# Substitutions in a minibinder against a putative Se/S carrier protein-like domain

The site posed a problem of mixed chemistry: a binder had to cover aromatic and aliphatic side chains on the target's strands while accommodating the lysines and arginines among them. The target was a putative Se/S carrier protein-like domain-containing protein from a Clostridiales bacterium.

Target sequence: MYKDISLFMPRRKVMEYVVAAFRSRASVVAFYEYLRNRRVNAEIVNTPKEAGVGCGLSVKFSPRIFVYVKNAVFSSGIKNFAGFFLVKTVAGRRFVKSI

Starting binder, 82 residues: DLQELAERLFDALIPVFYRTPPANAIYVIAPMRALRNGQGREVSEEDLDVMEAFFEMFGPDDPRELRRFRRVLRRFREAAAA

The predicted pose of the binder on its target:
């Protein structure tokens, strides 16, 4: 009975994030630094292959701050923006949607 | 009853399935087939979570439709567990 402690753990695993894709690595790094300087929690990740655009790297952030980050793309003046993509992973299966 | 709820889930998913690019829709094919074919008890909790995420992501933008889908899904889970 008690050795089944995994039965009490919540199902992990809807992981959800947004990526901002750019057409150059320089733009990705510049936007990451722009957000970091504003204390926005973000990281550089590989662009999901399903997005089909960009330079292979993107800036990952929480969907909760999407409106802020969307405005930040415009305010930053950083070039070569290629799109936002919502990524959701459930049970090892990955959904990717342009937003 | 379970089969009626399965059909409601299938009917909600089918228009979303047809308008979603294949790379995203592929994961719901097998569980949707099971719902249609009277094999709803064979649909895993994992596949129910996948179908919910699929509907949330690609379904109607109307939050009332998502709440309705989640309600049917909850009732389906309860019926399958009985």
């Amino acid at each position: 009975m008690y050795k089944d402690i995994s039965l009490f753990m919540p199902r992990r695993k809807v992981m959800e994030y947004v990526v901002a894709a750019f057409r150059s690595r320089a733009s990705v790094v510049a936007f990451y630094e722009y957000l970091r300087n504003r204390r926005v929690n973000a990281e550089i990740v590989n662009t999901p292959k399903e997005a089909g655009v960009g330079c292979g790297l993107s800036v990952k952030f929480s969907p909760r701050i999407f409106v802020y980050v969307k405005n930040a793309v415009f305010s930053s003046g950083i070039k070569n923006f290629a799109g936002f993509f919502l990524v959701k992973t459930v049970a090892g299966r990955r959904f990717v949607k342009s937003i | 009853d379970l089969q009626e709820l399965a059909e409601r889930l299938f009917d909600a998913l089918i228009p979303v399935f047809y308008r979603t690019p294949p790379a995203n829709a592929i994961y719901v094919i097998a569980p949707m087939r099971a719902l249609r074919n009277g094999q709803g008890r064979e649909v895993s909790e994992e596949d129910l979570d996948v179908m919910e995420a699929f509907f949330e992501m690609f379904g109607p933008d109307d939050p009332r439709e998502l709440r309705r889908f989640r309600r049917v899904l909850r009732r389906f889970r309860e019926a399958a567990a009985a």

All structures and binding outcomes described here were predicted by computation, and none came from an assay.

Initially, helices 2 and 3 of the binder met the target around its Phe95. Each design was made from, and compared with, the best sequence so far, called the parent.

## 1. Position 45

Tyrosine in place of binder Glu45 left the ranking essentially unchanged. Neither side chain made a lasting target contact from this helix 3 position, which probably explained why an aromatic ring could stand in for an acid. The substitution was not kept.

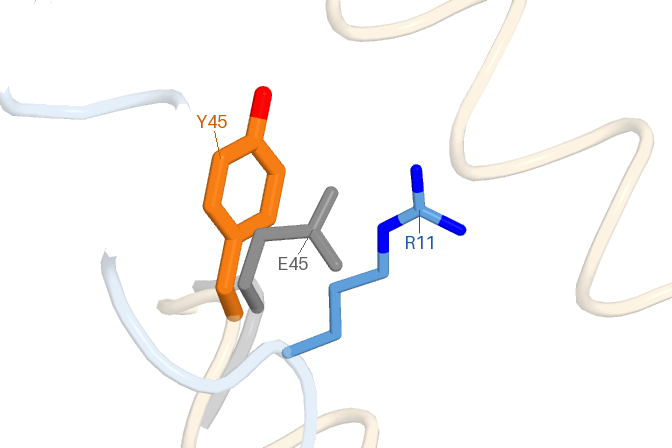
Tyrosine (orange) in place of Glu45 (gray), with target Arg11 in blue. Here and below, any dashes link polar atoms that lie close in one sampled model; some don't hold up in repeat predictions, and the text doesn't count them.

## 2. Position 46

With asparagine in place of binder Glu46, the design ranked level with the parent, which was retained. Both residues rested against target Ala91 from helix 3, suggesting that this loop contact did not require a negative charge.

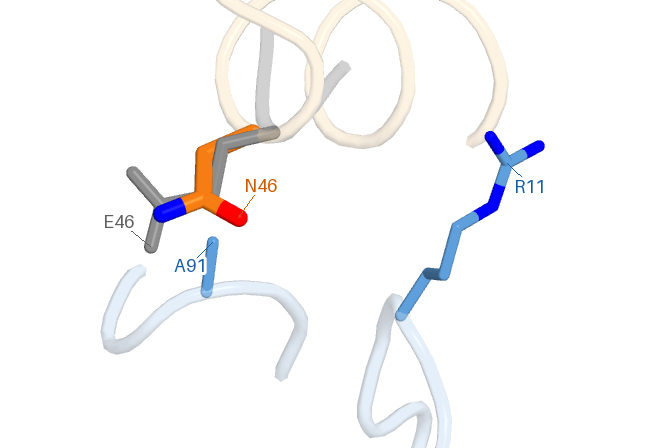
Asparagine in place of Glu46, with target Arg11 and Ala91.

## 3. Positions 46 and 56

Aspartate in place of binder Glu46 and glutamine in place of Glu56, both in helix 3, were together neither favored nor disfavored. Asp46 still touched target Ala91 and added a salt bridge to target Arg12, while Gln56 exchanged a salt bridge with target Lys88 for a hydrogen bond. The changes may have cancelled, or each may have mattered little. Neither was carried forward.

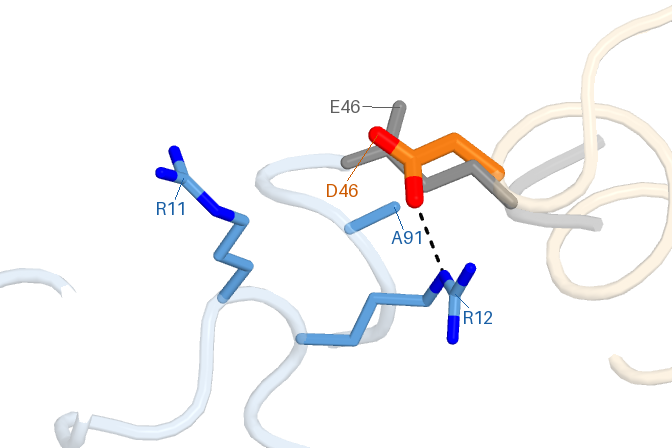
Aspartate in place of Glu46, with target Arg11, Arg12 and Ala91.

## 4. Positions 50 and 58

Glutamate in place of binder Val50, with methionine in place of Phe58, ranked far lower and was discarded. In the parent's helix 3, Val50 lay against target Val90, Arg93 and Phe95, and Phe58 against target Phe95 and Lys97. The variant could not be placed reliably on the target. Burying a carboxylate or losing an aromatic ring could have been responsible, but the effects were not separated.

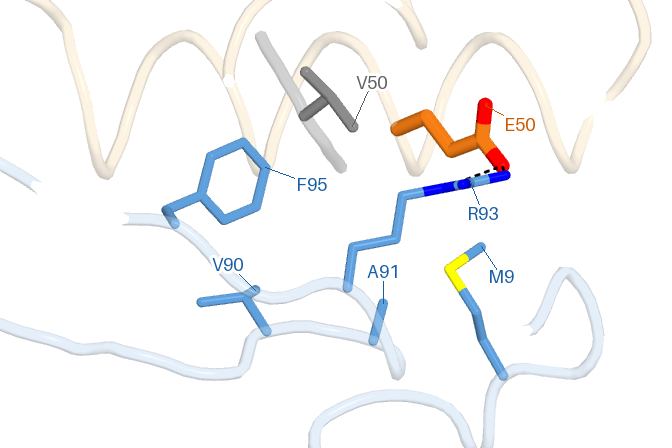
Glutamate in place of Val50, with target Val90, Arg93 and Phe95 among the residues shown.

## 5. Positions 46 and 58

Lysine in place of binder Glu46 and tyrosine in place of Phe58 were strongly disfavored as a pair, and the parent stood. No dependable binding geometry emerged, so the new contacts were unknown. Lysine might have been repelled by target Arg12, or the tyrosine hydroxyl might have fitted poorly where Phe58 had met target Phe95 and Lys97.

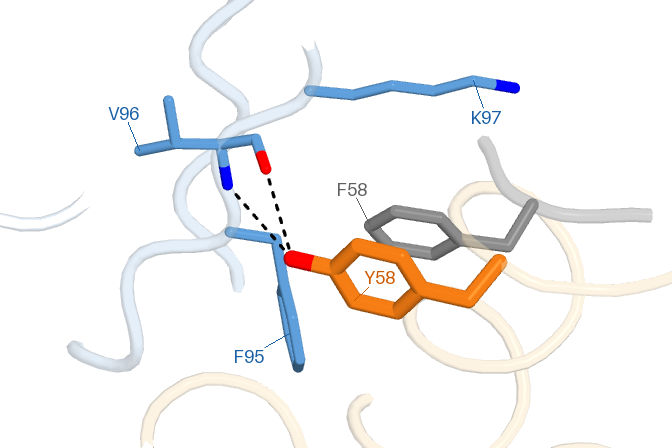
Tyrosine in place of Phe58, with target Phe95, Val96 and Lys97.

## 6. Positions 27 and 29

With histidine in place of binder Tyr27 and lysine in place of Ile29, both in helix 2, the modelled interface improved greatly. His27 preserved the tyrosine's packing against target Arg93 and Phe95 and added a hydrogen bond to the backbone of target Arg94. The smaller ring plausibly set a polar nitrogen at a suitable distance from the strand. Position 29 had no persistent target contact before or after, although an indirect contribution could not be excluded. This design became the parent.

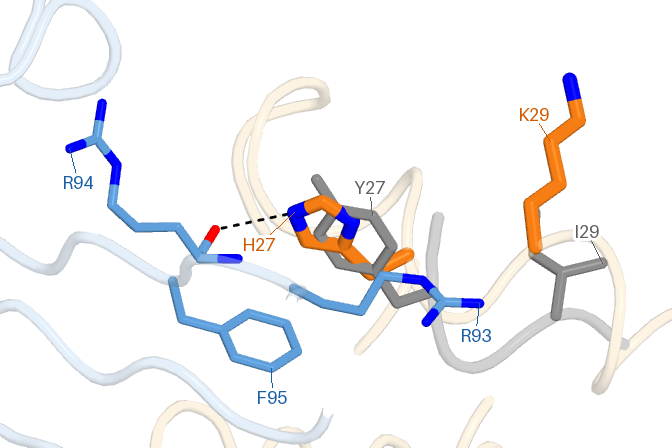
Histidine in place of Tyr27 and lysine in place of Ile29, with target Arg93, Arg94 and Phe95.

## 7. Position 53

Valine in place of binder Ala53 ranked higher and was carried forward. In the parent, this helix 3 alanine reached only target Val90, whereas valine also met target Val14, Lys88 and Phe95. The branched side chain appeared to fill nonpolar space that a methyl group had left open.

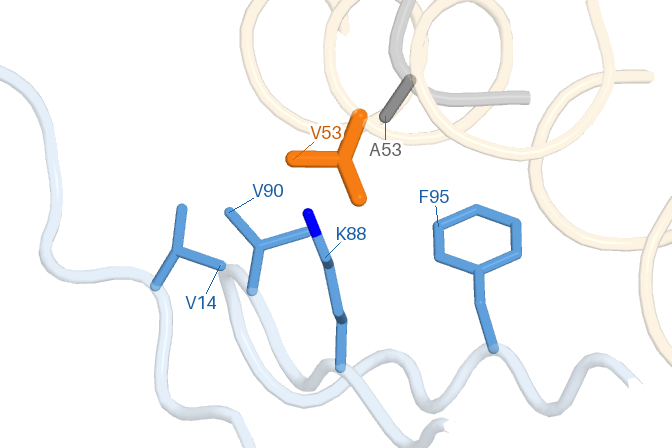
Valine in place of Ala53, with target Val14, Lys88, Val90 and Phe95.

## 8. Position 57

Glutamine in place of binder Met57 was far inferior by the score and was dropped. From helix 3, methionine had packed against target Leu86, Lys88 and Phe95. Glutamine touched target Lys88 and Lys97 and kept the hydrogen bond from its own backbone to Lys97, but lost Leu86 and Phe95. Despite its similar length, the polar side chain seemed a poor cover for this hydrophobic patch.

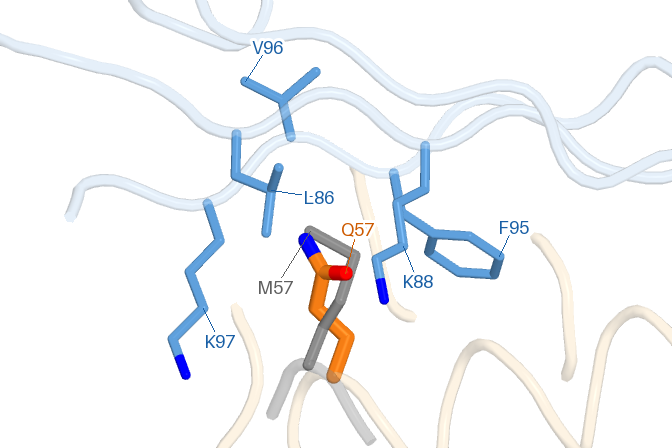
Glutamine in place of Met57, with target Leu86, Lys88, Phe95, Val96 and Lys97.

## 9. Positions 14 and 55

Glycine in place of binder Ile14 in helix 1, with tyrosine in place of Phe55 in helix 3, was favored by the calculation. Neither position engaged the target consistently before or after, so the contacts did not explain the gain. Both substitutions passed into the new parent.

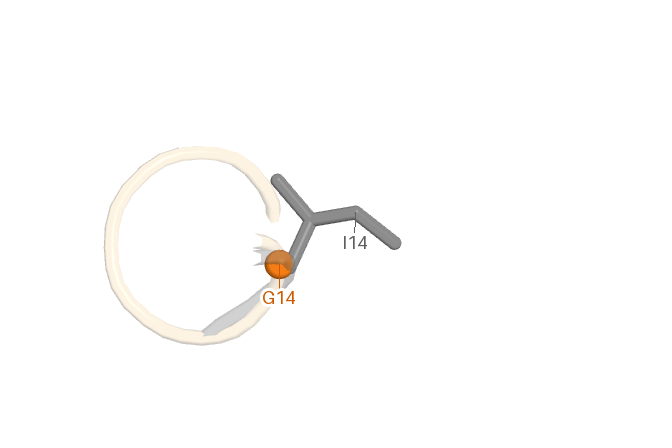
Glycine in place of Ile14, with no target residue near enough to be drawn.

## 10. Positions 50 and 57

Combining glycine in place of binder Val50 with tyrosine in place of Met57 was expected to hurt binding, and neither was adopted. Gly50 only grazed target Val90, Arg93 and Phe95, whereas Tyr57 retained methionine's contacts, leaned on target Lys97 and hydrogen-bonded to target Glu16. Elsewhere, binder Asn24 lost its packing against target Phe95, as did binder Val53 against target Val14. Removing valine's bulk may have outweighed the new contacts, although the larger tyrosine could also have displaced the helix.

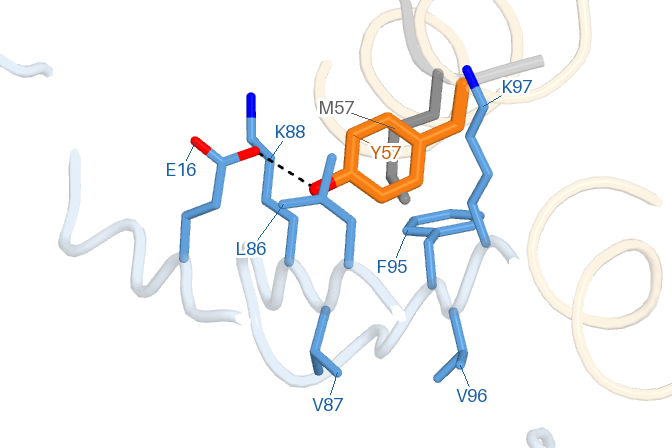
Tyrosine in place of Met57, with target residues including Glu16, Leu86, Lys88, Phe95 and Lys97.

## 11. Position 45

Asparagine in place of binder Glu45 made no appreciable difference to the ranking, and the parent remained. Like glutamate, it formed no stable target contact. The salt bridge between binder Asp47 and target Arg93 disappeared without evident cost.

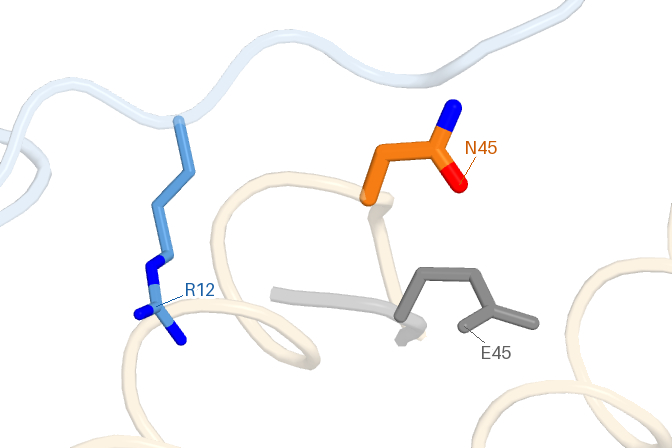
Asparagine in place of Glu45, with target Arg12.

## 12. Positions 42 and 46

Arginine in place of binder Glu42, with aspartate in place of Glu46, ranked alongside the parent and was not kept. Loop position 42 had no regular partner on the target in either form. Asp46 stayed against target Ala91 but gave up glutamate's packing against target Arg12, and its salt bridge from design 3 did not recur. Binder Asp47 again lost its bridge to target Arg93, suggesting that these charged contacts were dispensable.

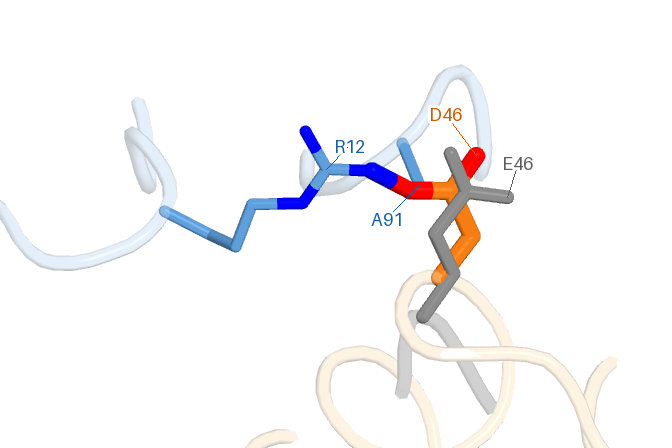
Aspartate in place of Glu46, with target Arg12 and Ala91.

## 13. Position 45

Aspartate in place of binder Glu45 was expected neither to help nor to hurt, so glutamate stayed. The shorter acid likewise found no steady partner, and the bridge from binder Asp47 to target Arg93 was absent. The position's tolerance of aromatic, amide and acidic residues fitted a location outside the interface.

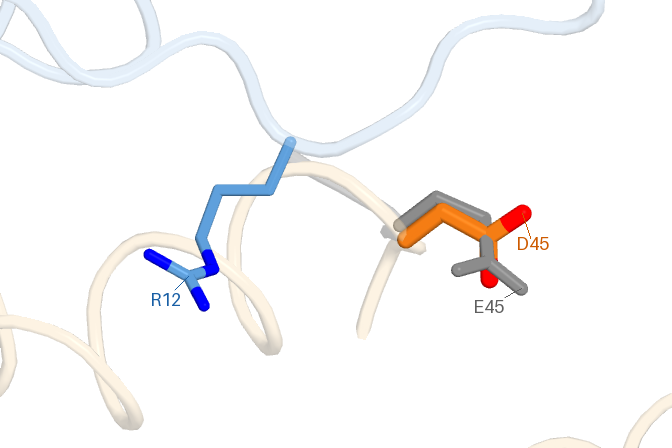
Aspartate in place of Glu45, with target Arg12.

## 14. Position 23

Serine in place of binder Ala23 was about equal by the score and was set aside. The helix 2 alanine had rested against target Glu50, which serine scarcely brushed. Neither this lighter contact nor the loss of binder Asp47's bridge to target Arg93 appeared to matter.

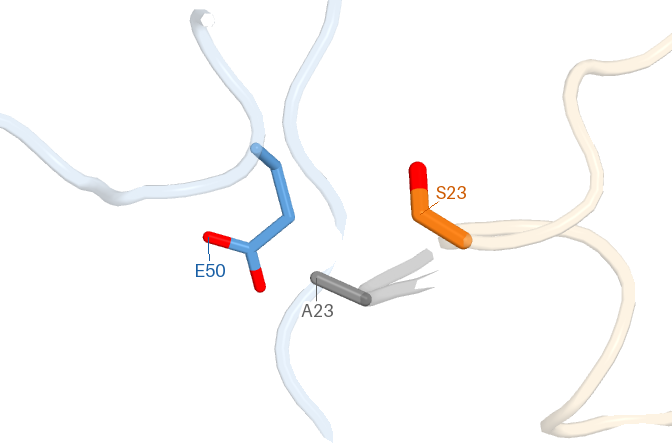
Serine in place of Ala23, with target Glu50.

## 15. Position 23

With methionine in place of binder Ala23, the ranking held steady and the parent was retained. The longer side chain reached target Lys49 as well as Glu50. Contact with these charged residues probably buried too little nonpolar surface to give an advantage.

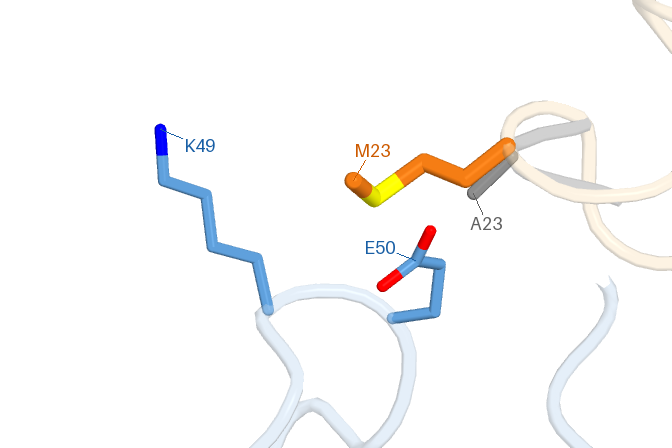
Methionine in place of Ala23, with target Lys49 and Glu50.

## 16. Position 54

With valine in place of binder Phe54 in helix 3, the modelled interface deteriorated sharply. Valine still touched target Phe95, but binder His27 traded its hydrogen bond to the target Arg94 backbone for one to Arg93. Packing was also lost between binder Ala23 and target Glu50, and between binder Glu46 and target Arg12. These scattered changes suggested that the large ring had helped seat both helices. Phenylalanine was retained.

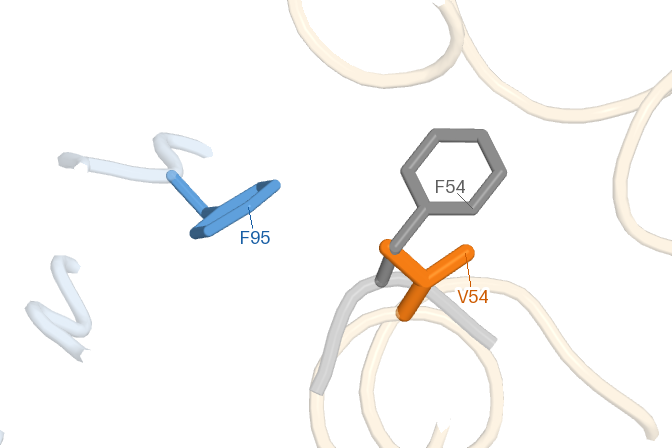
Valine in place of Phe54, with target Phe95.

## The best design and the target's preferences

Design 9 was the best overall, ranking far above the start with a confidently predicted interface. It carried the new binder residues Gly14, His27, Lys29, Val53 and Tyr55.

Final sequence: DLQELAERLFDALGPVFYRTPPANAIHVKAPMRALRNGQGREVSEEDLDVMEVFYEMFGPDDPRELRRFRRVLRRFREAAAA

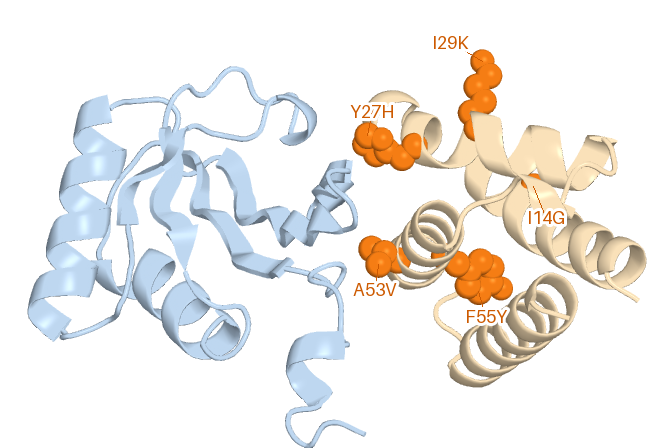
The final complex, with the target in pale blue, the binder in pale orange and side chains that differ from the start as orange spheres.

The predictions favored a hydrophobic helix 3 face gathered around target Phe95: valines at binder positions 50 and 53, a large aromatic ring at 54, and a long nonpolar side chain at 57 reaching target Leu86. Binder Phe58 completed this face, although neither it nor Val50 was varied alone. On helix 2, the favored arrangement had Asn24 and His27 packing against the same target ring while hydrogen-bonding to the backbone of target Val96 and Arg94, respectively.

At the rim, binder Asp47, Asp49 and Glu56 paired with target Arg93, Arg12 and Lys88, respectively, though the Asp47 bridge seemed expendable. Binder positions 23 and 45 tolerated every residue tried, and 46 accepted an acid or an amide. The predictions argued against a polar amide at 57 or a small side chain at 54 and, from paired substitutions only, against glutamate or glycine at 50, lysine at 46, and methionine or tyrosine at 58.